# Fitting a minibinder to a HIRAN domain

A protein surface that mixes charged, polar and oily groups poses an awkward chemical problem. Covering the oily parts is favorable, but it also strips water from their polar neighbors, which then need new partners. Here that surface belongs to a HIRAN domain-containing protein from an Acidobacteriota bacterium, and the design facing it is a helical minibinder of 77 residues.

Target sequence: MREVVSGTPPWAGKARIELFGNRDVAIVGTSYHQDVLARIAGDALKRREHVAFTALIVPEPENPHDPNAVAVVADGLGPVGYFGRRDAVRYRAMAAELLRRRAVGACEAFLTGGWTDEATIGVRLEIEGPEDTAQQVRAHRA

Starting binder: MSAIERFIAAAAEELDEEELRELLAAYDEVKDDLPESEVMTILMQAFPRIRRARGPNSPRIREIIRKYYEELRKLMR

Computed backbone of the complex, before any changes:
């Protein structure tokens, strides 16, 4: 029996639950993922264009630094950051519902900043507040 | 027109024929069995998911979601 090849993403093959809303939730840790974000942006941010992409919302209950951690992944490209620590706590109900369903969230996201070489590119998620977002997960029909 | 009917009409302007058929099929599956607010939530989840098959959503899709989320909040009262 050959050992399992490491590196299978934890979001691979999971059901996706669409989330939507009017809050722009800022993502942290984007400075570590500028290569991915620059690939999404191309030249569009230098032209001040709106750059959207699909983000996956991936709870990490086994994260050794924060059991509330919620990773954010650019679909098809890889991780781009995390919910900030305060938002991870606020969105615990959403994360719990996703975990119970063995699912990840999917939402519209957009890039911010990056208008100069010295400005880092940020990410905001277009989802709603914590209670409404949890209700959206609960309402989901396969 | 109900909030759901107004949402479907707005979404129809941004969907091609096959996409609209898919949205209407989702509506038909649930419209008689669920409360109005839950039906609307399901459609508002389906719309961006369906449209995104052609790539990231446009600013117009965002505006429609924003507008009709306010209508949904009224139904959830």

All structures and binding effects described here are predictions, with no measurements behind them. Each variant makes one mutation in the parent sequence, meaning the best design so far, and that mutation is carried forward only if the variant outperforms its parent.

## Helix 3 and the adjoining loop

The starting binder has no reliably predicted position on the target, so its contacts are unknown when Arg52, in helix 3, changes to Ser. This variant underperforms in silico. Its placement is just as uncertain, leaving no structural explanation for the result.

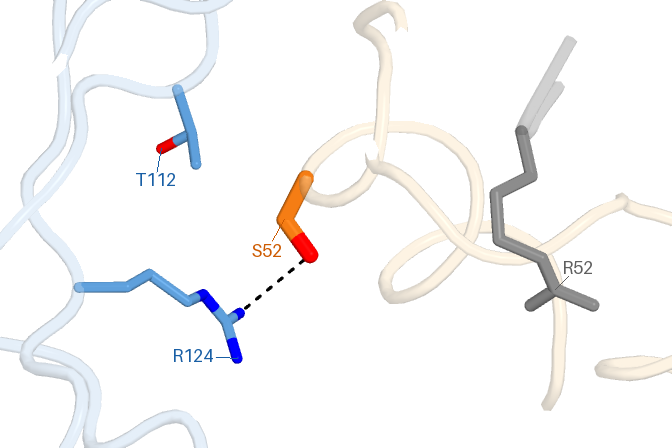
Binder Arg52 to Ser, with the old binder overlaid on the new pose, shows the old side chain in gray, the new one in orange and target Thr112 and Arg124 in blue. These views use one predicted model apiece and draw its polar contacts as dashes; the text goes by what most predictions agree on, which may be fewer bonds.

A turn earlier in the binder's helix comes Pro48 to Leu, again with no trustworthy contacts for the old residue. The variant outperforms the start by a wide margin in silico and becomes the parent sequence. Leu48 rests against target Glu18 and Phe20. Proline lacks the backbone NH that helices use for hydrogen bonding, so leucine may both steady the helix and supply a nonpolar partner for the ring.

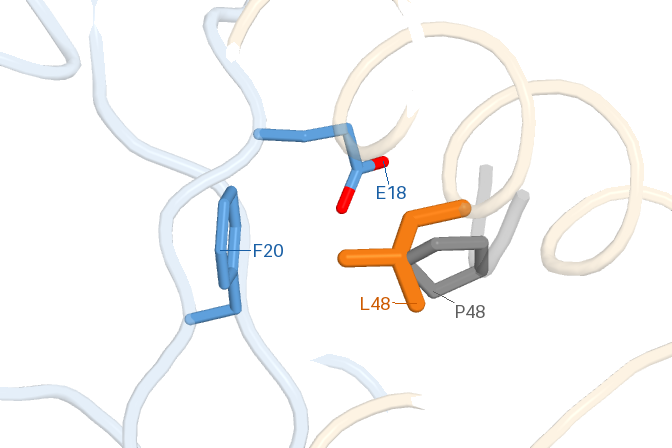
Binder Pro48 to Leu, beside target Glu18 and Phe20.

In the binder loop after helix 3, Asn57 to Val replaces a residue that lies against target Glu108 and hydrogen-bonds to it. The computed result is about level with the parent. Valine keeps the contact without the hydrogen bond, suggesting that this bond adds little.

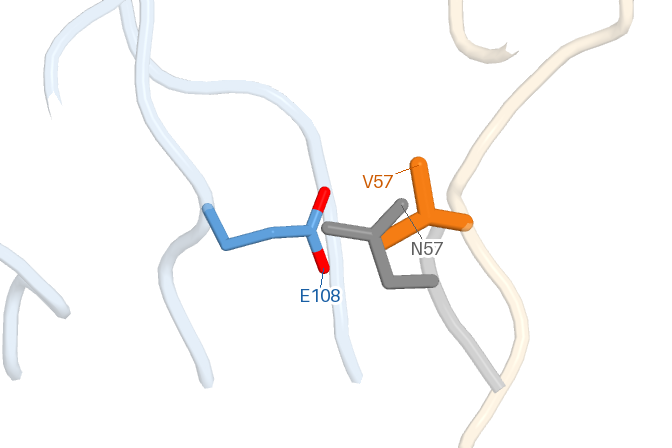
Binder Asn57 to Val, beside target Glu108.

## Nonpolar contacts on helices 3 and 4

Binder Leu72, in helix 4, also touches target Phe20. Changing Leu72 to Ile makes no appreciable difference in silico. Isoleucine still reaches the ring, so a similarly sized hydrocarbon seems adequate. Several contacts shift elsewhere, including loss of the salt bridge from binder Arg52 to target Glu108.

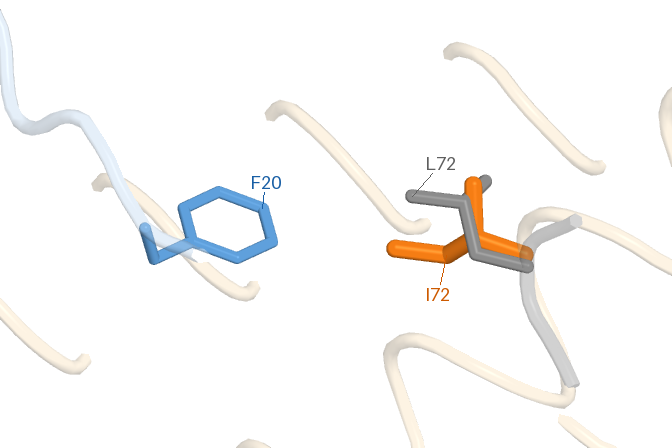
Binder Leu72 to Ile, with target Phe20.

Ile42 to Glu puts a charge where the binder leans on target Ala139 and Arg141. In silico, it underperforms severely. Glu42 contacts target His140 and Arg141 and hydrogen-bonds to the latter's backbone, but it leaves Ala139, while binder Gln45 loses its packing against His140. The new bond probably cannot repay the cost of drawing a carboxylate partly out of water.

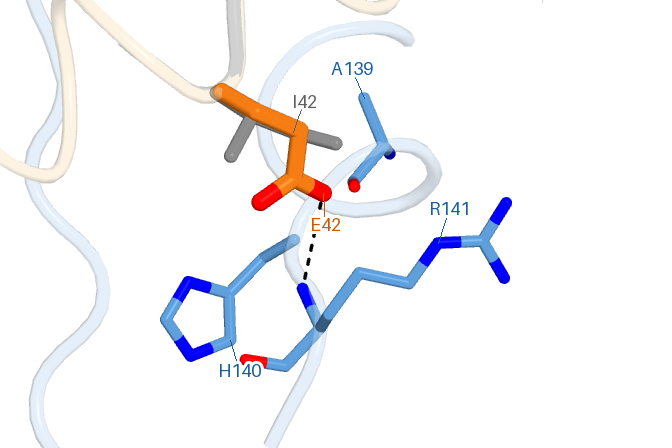
Binder Ile42 to Glu, near target Ala139, His140 and Arg141.

Leu48 to Val shortens the binder side chain that spans target Glu18 and Phe20. This variant greatly underperforms the parent in silico. Valine retains Glu18 but misses Phe20, and the binder also loses Gln45's packing on target His140 and Arg52's salt bridge to target Glu108. Short reach is a likely cause, perhaps compounded by valine's lower preference for helices.

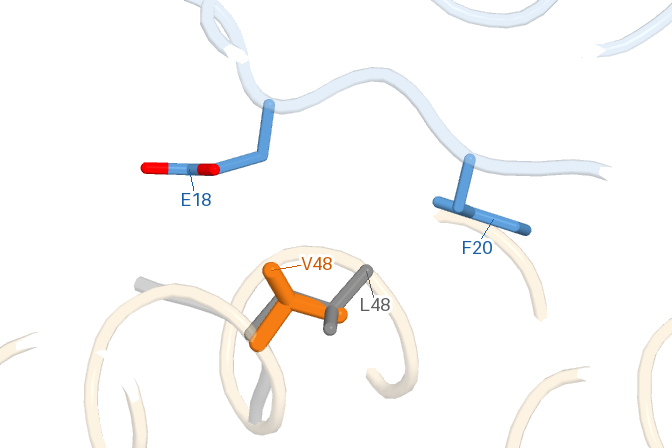
Binder Leu48 to Val, with target Glu18 and Phe20.

## The charged side chains of helix 3

In the parent, binder Arg52 lies across target Glu18, Thr54 and Cys107, forms salt bridges with Glu18 and Glu108, and hydrogen-bonds to Thr54. Arg52 to Glu reverses its charge and underperforms by a large margin in silico. Glu52 finds a salt bridge with target Arg16 but sits close to the target's acidic Glu18 and Asp75. Repulsion and the lost contacts likely outweigh that gain, even though binder Arg49 and Arg62 now pair with target Glu18 and Glu108, respectively.

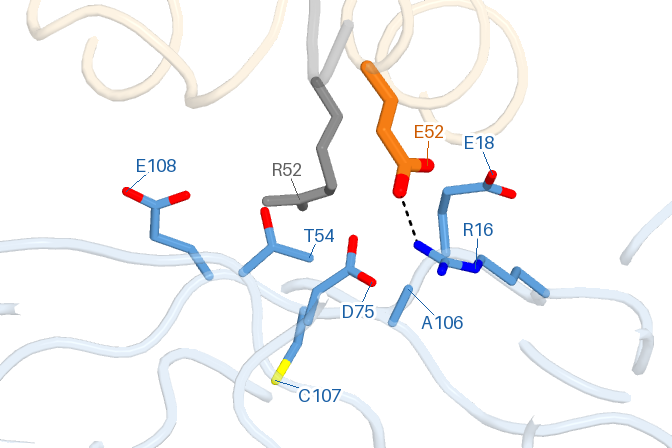
Binder Arg52 to Glu, among target residues including Arg16, Glu18, Thr54, Asp75 and Glu108.

Glu38 to Phe places an aromatic ring where the binder only grazes target Ala139. The variant underperforms in silico. Phenylalanine makes the same marginal contact, so the interface offers no clear explanation, though an oily ring left in water could be a liability.

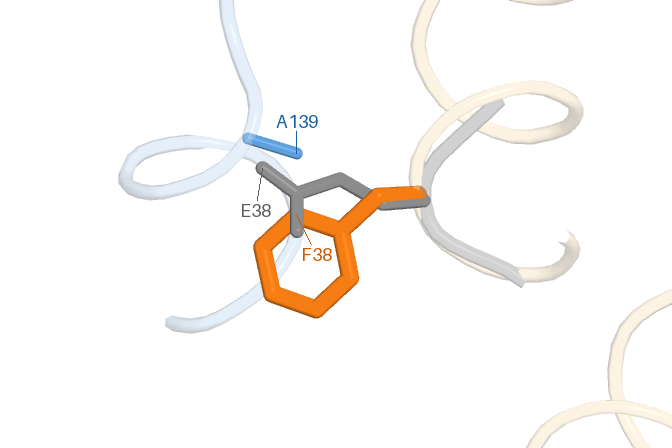
Binder Glu38 to Phe, near target Ala139.

Binder Arg49 brushes target Glu18. Mutating Arg49 to Tyr gives a design that underperforms its parent in silico. The tyrosine only skims target Arg16 and Glu18, and it may give up a useful long-range attraction to this acidic patch for very little packing.

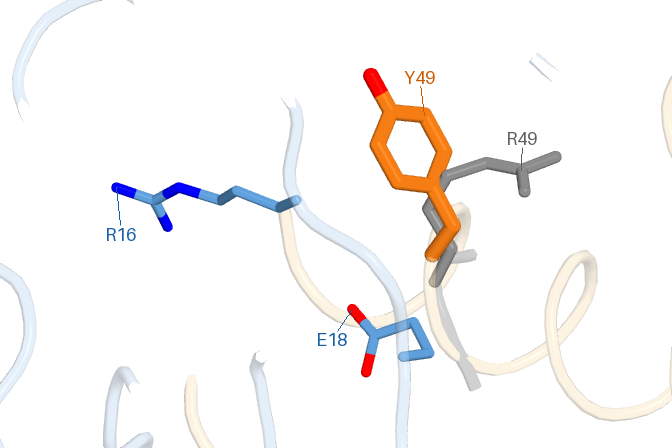
Binder Arg49 to Tyr, with target Arg16 and Glu18.

Arg52 to Lys offers a different positive group to the binder's partners at target Glu18, Thr54, Cys107 and Glu108. In silico, lysine underperforms arginine. It keeps the Glu18 salt bridge and still rests on Glu18 and Thr54, but loses the Thr54 hydrogen bond, the Cys107 contact and the Glu108 bridge. That bridge also vanishes without penalty in the Ile72 variant, so arginine's advantage probably lies in the whole network its broad, flat tip can reach.

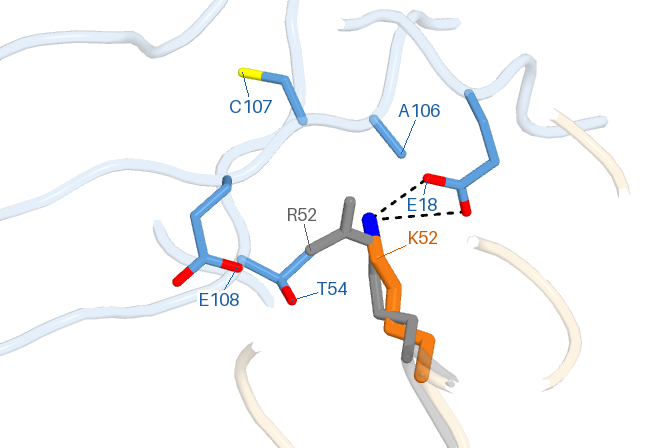
Binder Arg52 to Lys, among target Glu18, Thr54, Ala106, Cys107 and Glu108.

## The loops and flanking helices

Near the binder's C terminus, Met76 makes glancing contact with target Asp132. Met76 to His performs about as well as the parent in silico. Histidine has no persistent target partner, consistent with a position that contributes little.

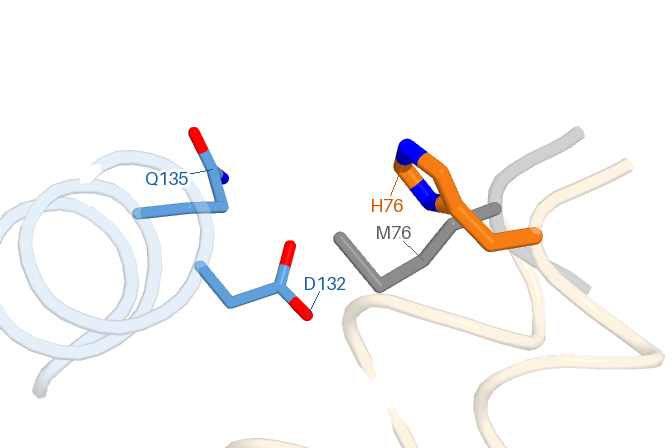
Binder Met76 to His, near target Asp132 and Gln135.

Arg62 to Lys alters a residue in binder helix 4 that rests on target His50 and forms a salt bridge with target Glu126. Computed performance is essentially unchanged. Lysine preserves the bridge and hydrogen-bonds to His50, apparently an even trade.

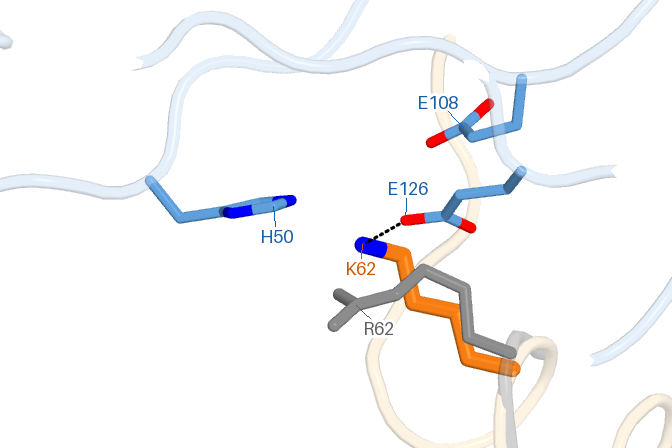
Binder Arg62 to Lys, with target His50, Glu108 and Glu126.

Asn57 to Phe returns to the binder loop residue that touches and hydrogen-bonds to target Glu108. This variant outperforms in silico, and Phe57 joins Leu48 in the parent sequence. The ring lies against Glu108 without the hydrogen bond, while binder Arg62 loses its bridge to target Glu126. Since valine is neutral here, the larger ring may cover the surface better or favor a useful loop shape, but the contacts do not settle the matter.

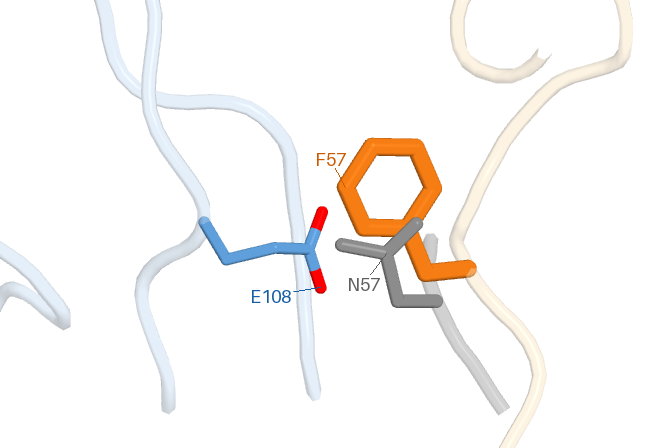
Binder Asn57 to Phe, beside target Glu108.

Glu13 to Gln removes a charge from binder helix 1, at a position with no lasting target contact. The variant roughly ties with the new parent in silico. Glutamine also stays clear of the target, which likely explains the indifference.

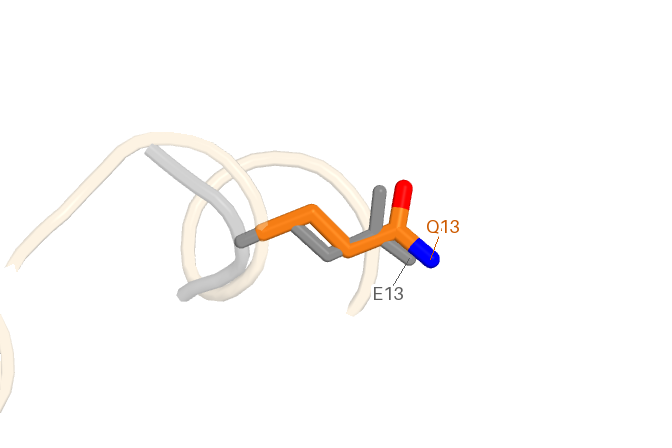
Binder Glu13 to Gln, with no target residue near enough to show.

The same substitution in helix 4, Glu70 to Gln, affects a binder residue just within reach of target Asn22. It neither outperforms nor underperforms noticeably in silico. Gln70 keeps the faint contact, and binder Tyr69 stops packing against Asn22 at no evident cost. The charge at position 70 appears dispensable in this parent.

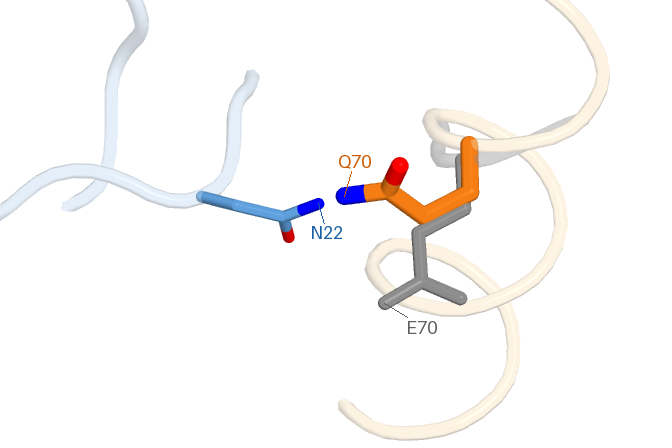
Binder Glu70 to Gln, near target Asn22.

## Around target Phe20

Leu72 to Phe enlarges a binder side chain that sits against target Phe20. The resulting design underperforms in silico. The new ring makes no steady contact with the target, and binder Arg66 loses its backbone hydrogen bond to target Asn22. Phenylalanine may be too bulky or rigid for a space that accepts leucine and isoleucine.

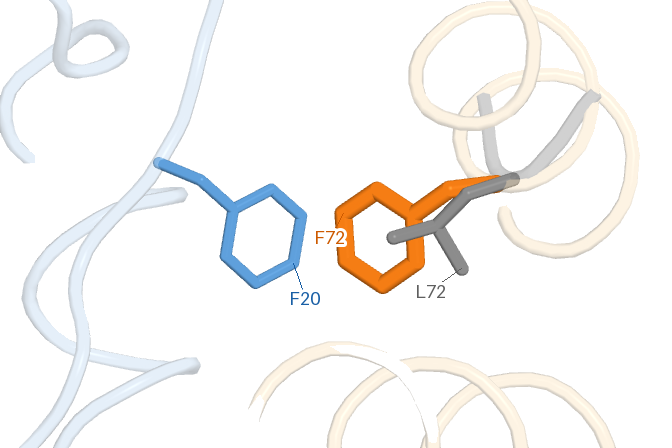
Binder Leu72 to Phe, with target Phe20.

Binder Thr41, in helix 3, touches target Phe20, Gln136 and Ala139. Thr41 to Ile keeps the branched shape while replacing the hydroxyl with hydrocarbon. It outperforms the parent in silico and is carried forward. Ile41 contacts Gln136 and Ala139 but no longer Phe20, and binder Glu70 gains a hydrogen bond to target Asn22. A more nonpolar fit against the target's helix is a plausible reason, as is isoleucine's greater helix preference.

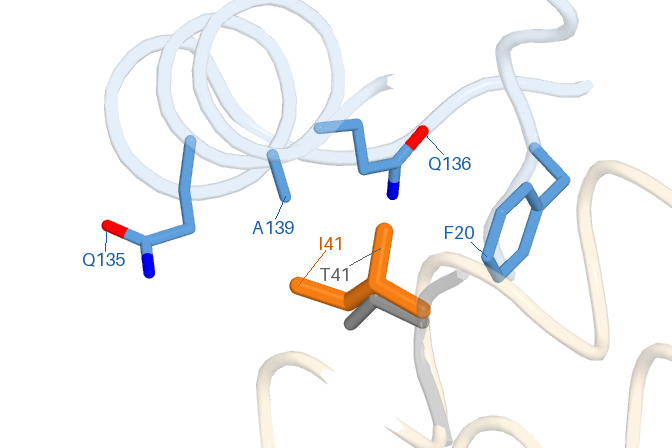
Binder Thr41 to Ile, among target Phe20, Gln135, Gln136 and Ala139.

With Ile41 and Phe57 in place, Leu48 to Val again trims the binder residue touching target Glu18 and Phe20. It underperforms heavily in silico. Valine reaches only Glu18, while binder Leu72 also loses Phe20 and binder Tyr69 loses target Asn22. Seeing this penalty in two different parents strengthens the inference that position 48 needs leucine's reach.

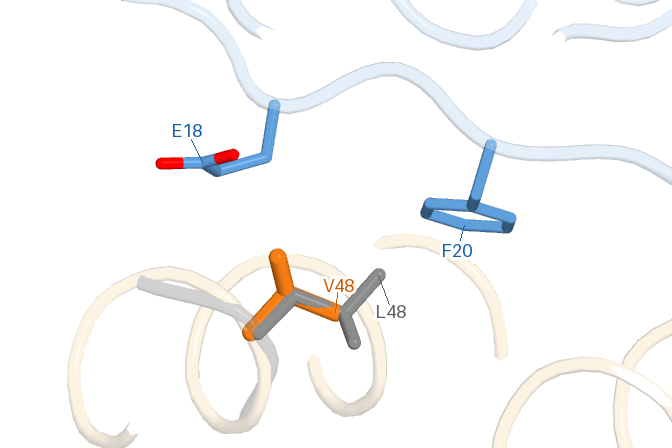
Binder Leu48 to Val, beside target Glu18 and Phe20.

Leu72 to Ala cuts another of the binder's contacts with target Phe20 down to a methyl group. In silico, the variant underperforms by a wide margin. Alanine has no stable target contact, and target Asn22 loses its hydrogen bonds with binder Arg66 and Glu70 as well as its packing with Tyr69. Leucine probably helps seat this whole stretch of helix 4.

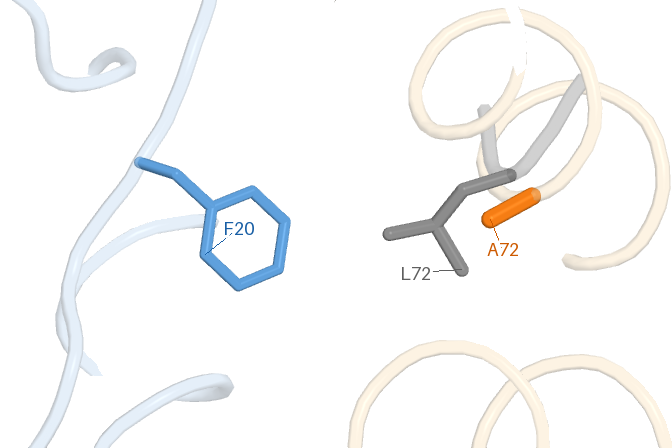
Binder Leu72 to Ala, with target Phe20.

## The whole interface

The best design combines Pro48 to Leu, Asn57 to Phe and Thr41 to Ile. It far outperforms the start in silico, and its interface is predicted with confidence.

Final binder: MSAIERFIAAAAEELDEEELRELLAAYDEVKDDLPESEVMIILMQAFLRIRRARGPFSPRIREIIRKYYEELRKLMR

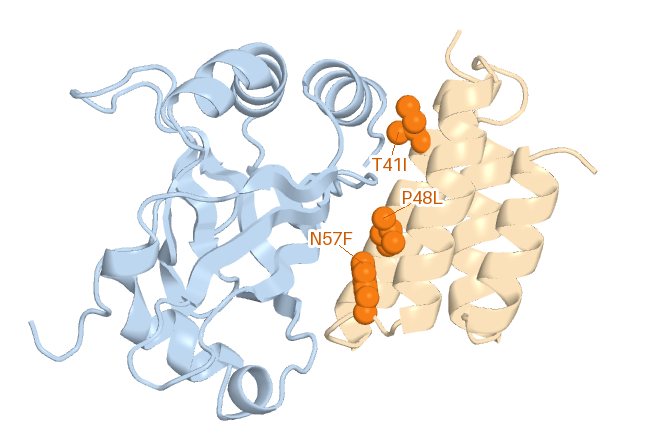
The final complex shows the target in pale blue, the binder in pale orange and the side chains that differ from the start as orange spheres.

The predictions favor a well-fitted nonpolar cluster around target Phe20, supplied by binder Met44, Leu48, Ile65, Tyr69 and Leu72. Position 48 does best with leucine, and position 72 accepts leucine or isoleucine. Hydrogen bonds border the cluster, from binder Gln45 to the backbone of target Glu18 and Gln136, from Tyr69 to target Asp132, and from Arg66 and Glu70 to target Asn22. No variant changes positions 44, 45, 65, 66 or 69, so their importance is inferred from the modelled structure alone.

Beyond that cluster, the predictions favor arginine at binder position 52 to span target Glu18, Thr54 and Glu108, isoleucines at 41 and 42 against the target's C-terminal helix and tail, and phenylalanine at 57 against target Glu108. Binder positions 13, 62, 70 and 76 tolerate the substitutions tried.

For predicted binding, the choices to avoid in the binder are proline or valine at 48, a tiny or aromatic side chain at 72, an acid at 42 or 52, and aromatic rings at the peripheral positions 38 and 49. Even lysine is a poorer choice at 52, where the predictions appear to reward arginine's shape along with its charge.